The binder covers a surface of helices, strands and loops on FabG, a 3-oxoacyl-[acyl-carrier-protein] reductase from Gammaproteobacteria. Every structure and binding outcome here is computed, not measured.

Target: MRWCPALADWIYAVNNAGITGESNKNIAQQTIDNWEKVIATSLSSVFYCMKYEIPLLLKSGGGAIVNLSSVNGLVGIPGLAPYTTAKHGVIGLTQTAALEFAQQGLRVNAVAPGYVSTPRINQLPADVQRAFANSHPLKRMAKMQEVADFILFLLSEKSGFCSGGVYPIDGGYLAE

Starting 75-residue minibinder: SAEEVRELFLKGMILLILYDEYIKADDDDDDDEEDKEILEEAKELMEKAKKKGLEAISEKMKKWGEKLYDFVMNR

A model of the two together, with the target as the first chain:
């Protein structure tokens, strides 16, 4: 079960999308079990978080939500249909909620990272890491801290006119 | 400043959420010590914020930080 964080005086939330699931299976090869797991943890959990946190945010006079999507919320990638679908669905939730609650002082945005460097990825073969880095024009992966700093900006008053947006943090991935 | 202190604490909480998303969710119970560097950074940011200005961090924010940490560590 995914925990829905509510931060600082109930004025914002950050909703992540769970698991990637099994990779390297085209849609015909994809199991129903994997599909259901990925949708539940990576899409439905975001809906559940928003369902329960939005009333709390509105009671506080508004706030900000950031949903975690992916570059695969905006484009496809072979072999990851459930994940790709879930990440696209998160953008739908983002845009709809932003419109529904704008006049009540709630902003809702999504971030769409490219590959993020993690200890797990850093243990993969060097050629795999190089392929991930090379998929971005900047020729590296994002640091988790870079994603965190951008989420912090979207939660802050400095981004007060940002709502319903989908913001790549992708080293140029989507610009190609 | 009070805003700076709150932002340090908030960044720590965001890193816990990203850890849970990018690391914990893909590796049930098979965490190794290297996977926990982000957890240590998150903890350090939150502790640094507390040292700089505990009163700038609301009781609600402190409670959520503790609950989030416990959730991530004990999931």
């Amino acid at each position: 079960m995914r925990w829905c964080p509510a931060l600082a005086d109930w004025i914002y939330a950050v909703n992540n999308a769970g698991i990637t699931g099994e990779s390297n299976k085209n849609i015909a090869q994809q199991t129903i079990d994997n599909w259901e797991k990925v949708i539940a943890t990576s899409l439905s959990s975001v809906f559940y978080c928003m369902k329960y946190e939005i009333p709390l945010l509105l009671k506080s006079g508004g706030g900000a939500i950031v949903n975690l999507s992916s570059v695969n919320g905006l484009v496809g990638i072979p072999g990851l249909a459930p994940y790709t679908t879930a990440k696209h669905g998160v953008i739908g939730l983002t845009q709809t909620a932003a419109l529904e609650f704008a006049q009540q002082g709630l902003r809702v945005n999504a971030v769409a990272p490219g590959y993020v460097s993690t200890p797990r990825i850093n243990q993969l073969p060097a050629d795999v890491q190089r392929a991930f880095a090379n998929s971005h024009p900047l020729k590296r992966m994002a640091k988790m801290q870079e994603v965190a700093d951008f989420i912090l900006f979207l939660l802050s008053e400095k981004s007060g006119f940002c709502s319903g947006g989908v913001y790549p943090i992708d080293g140029g991935y989507l610009a190609e | 400043s009070a805003e700076e202190v709150r932002e340090l604490f908030l960044k720590g909480m965001i890193l816990l959420i990203l850890y849970d998303e990018y690391i914990k969710a893909d590796d049930d119970d098979d965490d190794d010590e290297e996977d926990k560097e982000i957890l240590e950074e998150a903890k350090e940011l939150m502790e640094k914020a507390k040292k700089k200005g505990l009163e700038a961090i609301s009781e609600k924010m402190k409670k959520w930080g503790e609950k989030l940490y416990d959730f991530v560590m004990n999931r």

Each design mutates the parent, the best binder so far. Mutated residues are the binder's, and their contact partners are the target's.

Problem: With tyrosine 22 to leucine, aspartate 32 to phenylalanine and glutamate 41 to leucine, would the binder hold on more firmly?

Solution: No, less firmly, the model predicts, and its placement is uncertain. In the parent, Tyr22 of helix 1 rests against target Leu68 and Val116, while Asp32 and Glu41 hydrogen-bond to Gln123 and Gln145. Greasy side chains cannot make those bonds.

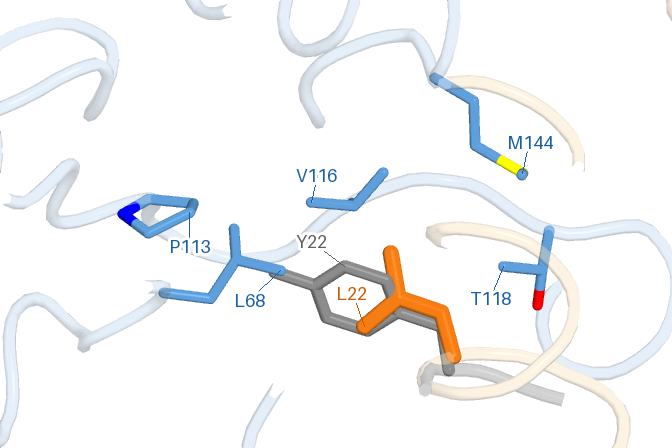
Tyrosine 22 to leucine near target Leu68, Val116 and Met144, with the old side chain gray, the new orange and the target blue. In every panel, a dashed line is a polar contact in that particular model; the description keeps to bonds found in a majority of the models.

Problem: Are glutamate 21 to glutamine, leucine 54 to proline and tryptophan 64 to phenylalanine likely to reinforce the interaction?

Solution: No, they likely undermine it, and no reliable pose emerges. Glutamine cannot keep Glu21's salt bridge to target Lys87, and phenylalanine offers less surface to Trp3, Ala6 and Trp10. Loop residue Leu54 has no steady partner.

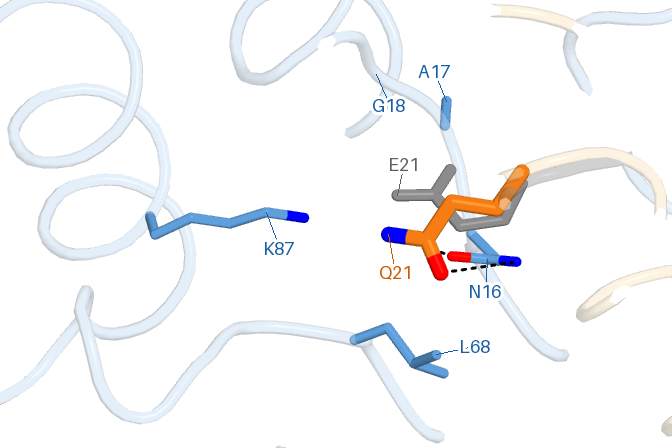
Glutamate 21 to glutamine near target Asn16 and Lys87.

Problem: Aspartate 32 to serine, tryptophan 64 to tyrosine and phenylalanine 71 to proline would impair recognition. True?

Solution: True, predicted recognition suffers badly, with no dependable placement. The parent's Phe71 lies against target Arg2 and Trp3; proline there may disrupt helix 3, though the other mutations also alter contact residues.

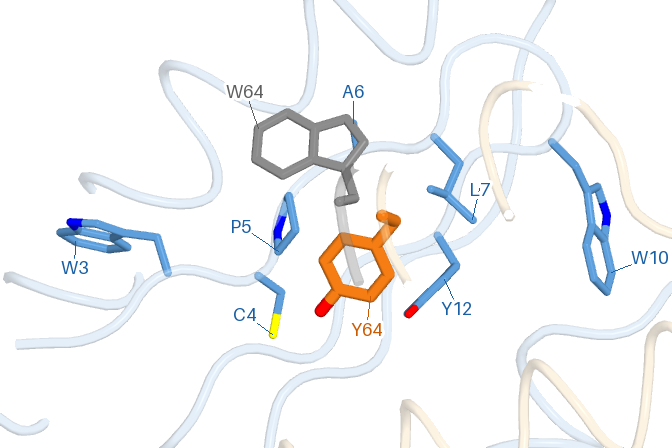
Tryptophan 64 to tyrosine near target Trp3, Ala6 and Trp10.

Problem: Briefly, what should we expect from methionine 13 to serine, leucine 15 to lysine and glutamate 34 to glutamine?

Solution: Greatly diminished predicted binding, and an uncertain pose. Met13 meets target Leu7, and Leu15 meets Met144, Gln145 and Ala148, so polar replacements probably spoil helix 1's hydrophobic face. Glu34 only grazes the target.

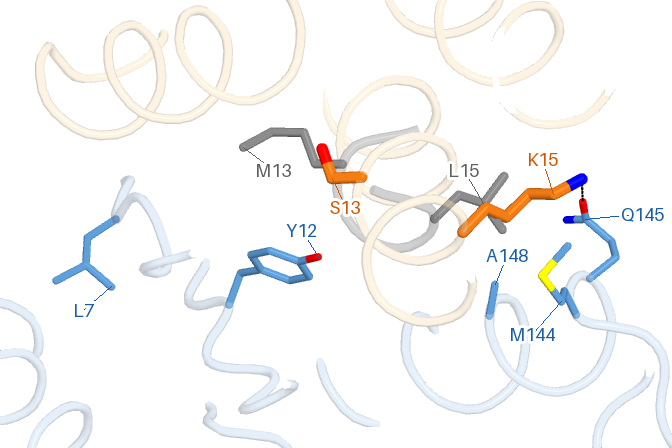
Leucine 15 to lysine and methionine 13 to serine near target Leu7, Met144 and Ala148.

Problem: If we keep only improvements, does isoleucine 17 to valine with lysine 60 to alanine and tryptophan 64 to serine qualify?

Solution: It qualifies; predicted binding rises, and this becomes the parent. Yet position 17 leaves target Pro5, Val14 and Asn16, position 60 leaves Asp9, and Ser64 trades tryptophan's packing for a brush with Leu7. The contacts do not explain the gain.

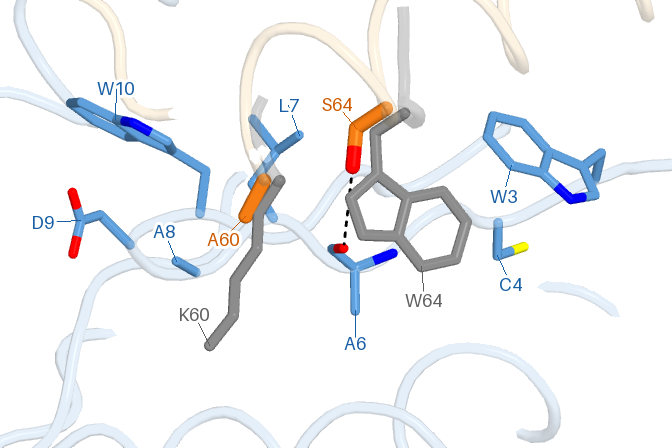
Tryptophan 64 to serine and lysine 60 to alanine near target Trp3, Leu7 and Asp9.

Problem: Would alanine 25 to proline, aspartate 30 to glutamate and alanine 60 to arginine tighten the grip?

Solution: No, the predicted grip is far weaker, and the pose unresolved. None of these positions steadily touches the target in the parent, so contacts offer no explanation.

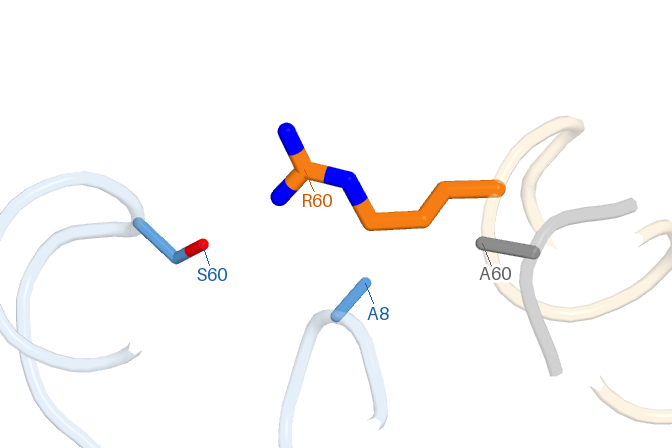
Alanine 60 to arginine, overlaid on the parent's pose, near target Ala8 and Ser60.

Problem: Is the interaction likely to be reinforced by aspartate 20 to phenylalanine, aspartate 35 to glutamate and glutamate 41 to arginine?

Solution: No, it is likely much undermined, with no trustworthy pose. Asp20 has no steady partner here, but in helix 2 Asp35 touches target Pro119 and Glu41 bonds to Gln145. Longer side chains, one reversed in charge, may fit poorly.

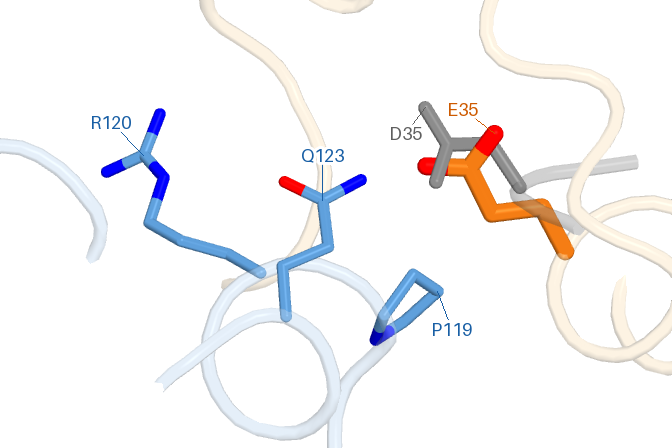
Aspartate 35 to glutamate near target Pro119, Arg120 and Gln123.

Problem: True or false: methionine 13 to tryptophan, glutamate 21 to glutamine and lysine 24 to glutamine would impair recognition?

Solution: True, severely, in a prediction that cannot settle the binder's position. Tryptophan may crowd target Tyr12, which Met13 touches, and Glu21 loses its charge beside Asn16 and Leu68. Lys24 has no steady partner.

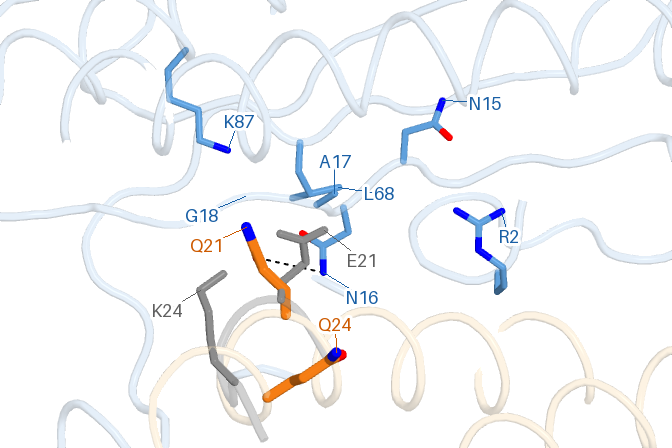
Glutamate 21 to glutamine and lysine 24 to glutamine near target Arg2, Asn16 and Lys87.

Problem: What is the expected effect of alanine 25 to proline, alanine 60 to arginine and lysine 62 to leucine?

Solution: They are expected to enhance binding, and all carry forward. Arg60 in helix 3 gains contact with target Trp10, whose ring suits arginine's flat cationic group; Pro25 and Leu62 make no steady contact. Pro25 and Arg60 also appear in a much weaker design, so context evidently matters.

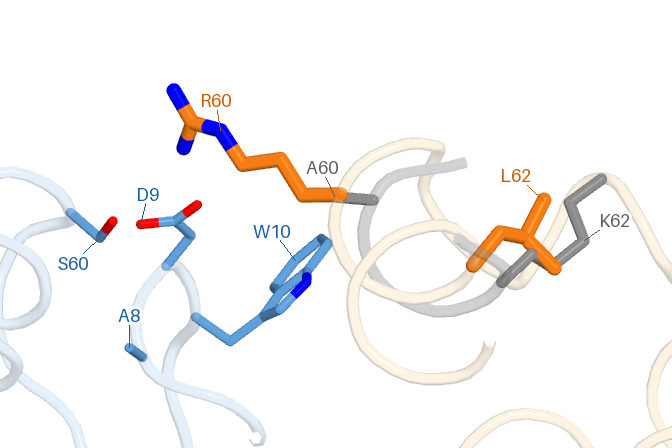
Alanine 60 to arginine and lysine 62 to leucine near target Asp9 and Trp10.

Problem: Does aspartate 30 to glutamate with aspartate 31 to valine qualify as an improvement?

Solution: It does; predicted binding goes up, giving a new parent. Both loop positions previously lack partners; now Glu30 makes a backbone hydrogen bond with target Arg120, which Val31 grazes. Binder Asp26 and Asp35 gain salt bridges to Lys37 and Arg120, and Glu34 bonds to Gln123. A better-seated acidic loop may outweigh some lost helix 1 packing.

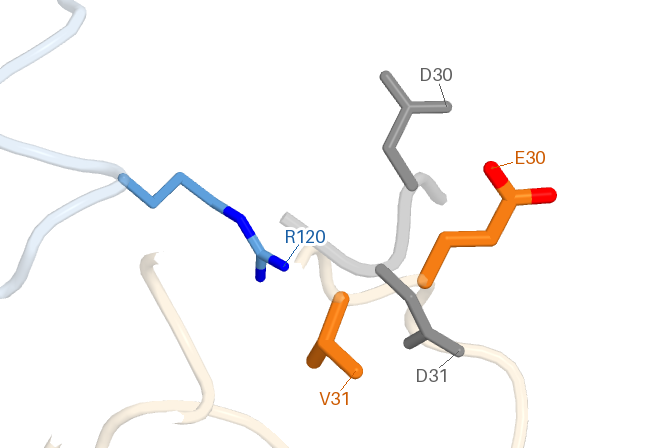
Aspartate 30 to glutamate and aspartate 31 to valine near target Arg120, with the old binder overlaid on the new pose.

Problem: Given valine 17 to isoleucine and lysine 67 to glutamate, would the binder hold more firmly?

Solution: No, less firmly, by prediction. Position 17 moves from target Asn16 to Tyr12, while position 67 stays out of contact. The pose shifts, and binder Asp20 and Glu21 lose hydrogen bonds to Asn16 and Ala17, perhaps because of the extra bulk.

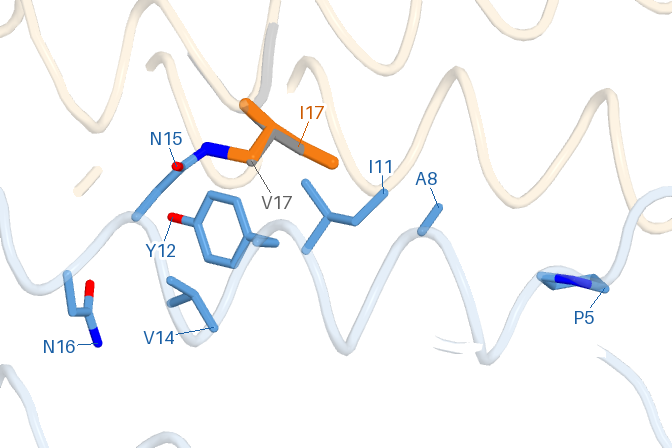
Valine 17 to isoleucine near target Tyr12, Val14 and Asn16.

Problem: Are aspartate 20 to phenylalanine, serine 58 to asparagine and arginine 60 to serine likely to strengthen the interaction?

Solution: No, they likely weaken it. Phe20 touches target Trp3 but forfeits the salt bridge to Arg2 and hydrogen bond to Asn16. Position 58 loses its bond to Asp9, and Ser60 exchanges Trp10 for Asp9's backbone. The new contacts apparently do not compensate.

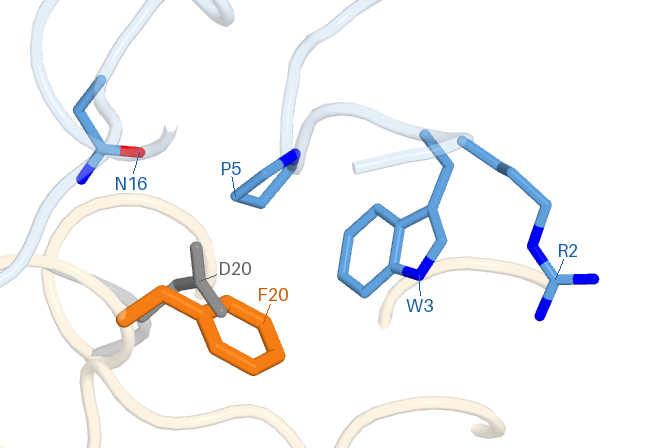
Aspartate 20 to phenylalanine near target Arg2, Trp3 and Asn16.

Problem: Isoleucine 38 to valine, glutamate 47 to aspartate and phenylalanine 71 to tyrosine would impair recognition. True?

Solution: Not true; predicted recognition stays about steady, and the parent stands. Val38 in helix 2 keeps contact with target Met144, and the other two positions have no steady partner before or after.

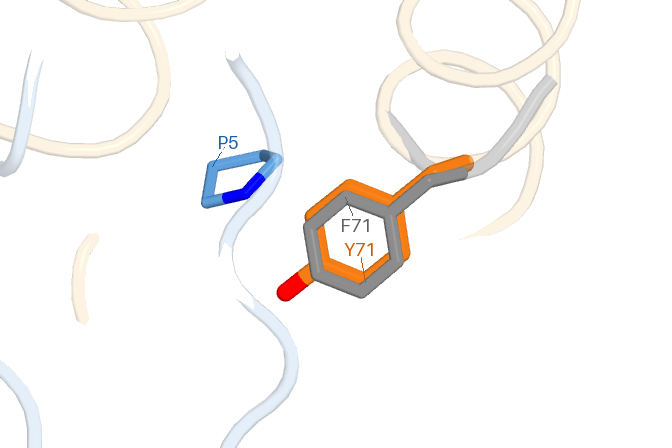
Phenylalanine 71 to tyrosine near target Pro5.

Problem: In short, how should leucine 18 to isoleucine, aspartate 27 to tyrosine and glutamate 30 to glutamine affect binding?

Solution: They are expected to diminish it. Ile18 keeps target Met144, Val147 and Ala148 and adds Ile151, while position 27 remains free. But Gln30 loses the Arg120 bond, and binder Asp20 and Glu21 lose links to Arg2 and Asn16, which may be the cost.

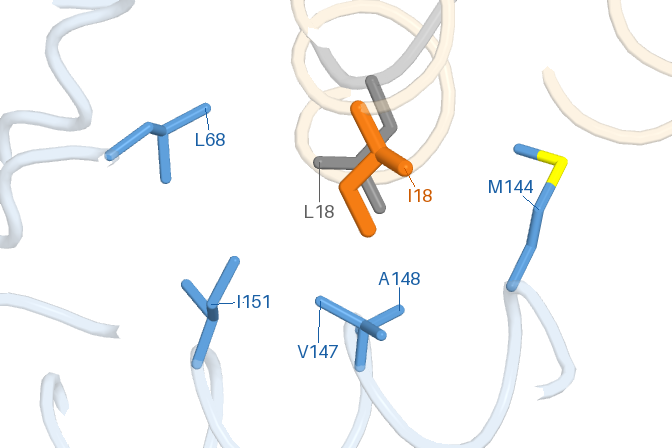
Leucine 18 to isoleucine near target Met144, Val147, Ala148 and Ile151.

Problem: Does isoleucine 14 to lysine with phenylalanine 71 to histidine earn a place?

Solution: It doesn't; predicted binding falls sharply, and placement is unreliable. Ile14 nestles among target Ala148, Ile151 and Leu152, probably a poor home for a charge. Phe71 has no steady contact to lose.

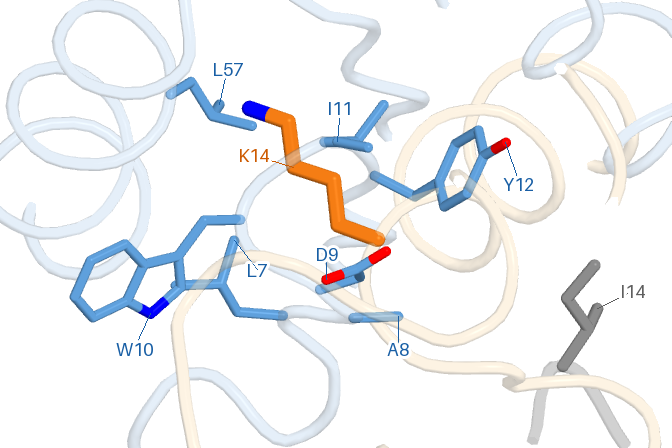
Isoleucine 14 to lysine, overlaid on the parent's pose, near target Leu7, Trp10 and Tyr12.

Problem: Would isoleucine 14 to leucine, aspartate 35 to threonine and methionine 61 to glycine give a firmer hold?

Solution: No, a far looser predicted hold, with no convincing pose. Leucine reshapes a hydrophobic contact, threonine cannot form a salt bridge with target Arg120, and glycine removes helix 3's side chain against Ala8, Asp9 and Tyr12. Any could be responsible.

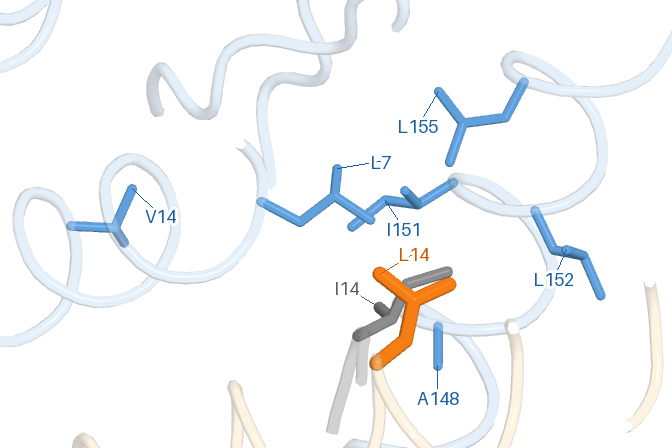
Isoleucine 14 to leucine near target Ala148, Ile151 and Leu152.

Problem: Are glutamate 21 to leucine and aspartate 26 to methionine likely to reinforce the interaction?

Solution: No, they likely undermine it greatly. Leu21 still touches target Asn16 but loses the Lys87 salt bridge and hydrogen bonds to Asn16 and the Ala17 and Gly18 backbone. Met26 abandons Ile19 and Lys37 for Pro119 and Arg120. This polar region seems to need carboxylates.

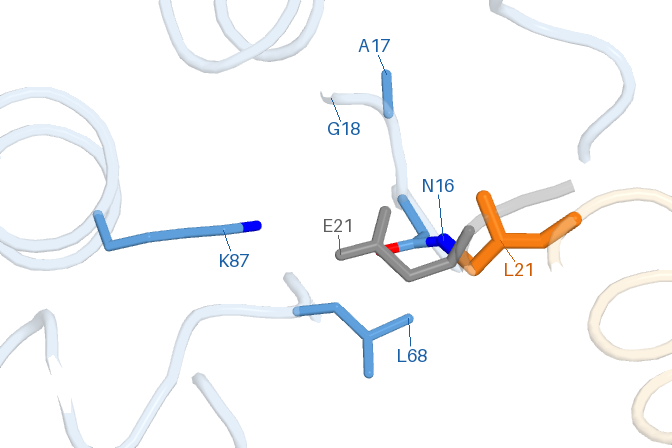
Glutamate 21 to leucine near target Asn16, Ala17, Gly18 and Lys87.

Problem: True or false: leucine 10 to methionine, glutamate 34 to arginine and leucine 68 to phenylalanine would impair recognition?

Solution: True, predicted recognition is impaired. Met10 keeps target Tyr12, Leu152 and Leu155, but Arg34 loses the Gln123 hydrogen bond and binder Phe68 leaves Pro5 and Ala6. Those losses plausibly contribute.

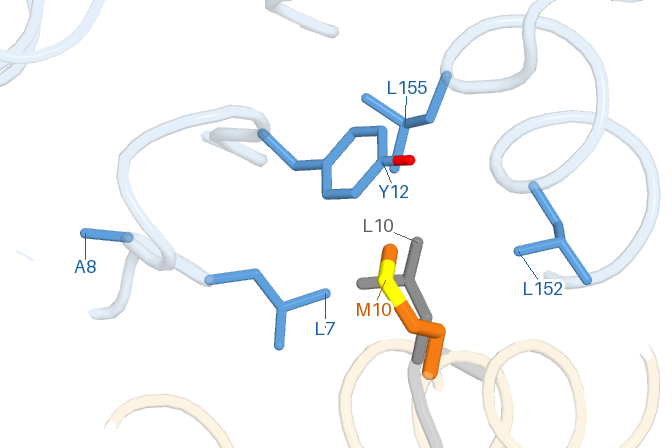
Leucine 10 to methionine near target Tyr12, Leu152 and Leu155.

The best design is the tenth, with a confidently modelled interface and far better predicted binding than the start. It carries binder Val17, Pro25, Glu30, Val31, Arg60, Leu62 and Ser64.

Final binder: SAEEVRELFLKGMILLVLYDEYIKPDDDDEVDEEDKEILEEAKELMEKAKKKGLEAISERMLKSGEKLYDFVMNR

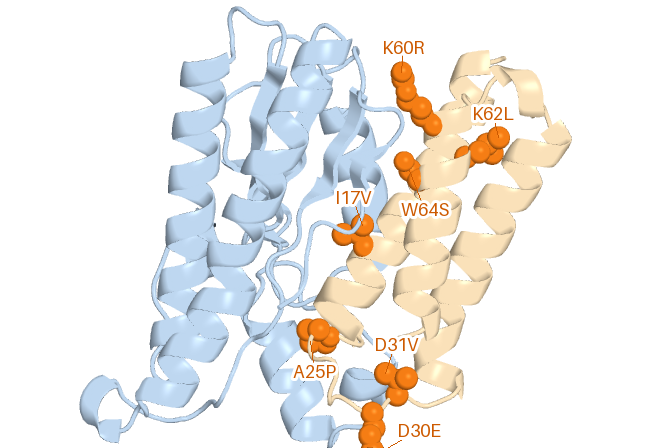
The final complex, target pale blue and binder pale orange, with side chains that differ from the start as orange spheres.

The predictions favor aliphatic side chains at binder positions 10, 14, 15 and 18, facing the target helix from Met144 to Leu155, and a modest valine at 17. They favor carboxylates at binder 20, 21, 26 and 35 for target Arg2, Lys87, Lys37 and Arg120, and glutamates at 34 and 41 for Gln123 and Gln145. Binder Arg60, Met61 and Leu68 cover the target's N-terminal stretch, with a small serine at 64. Because mutations come in groups, individual roles remain inferences, but the predictions disfavor charges on the hydrophobic face and greasy replacements for the paired acids.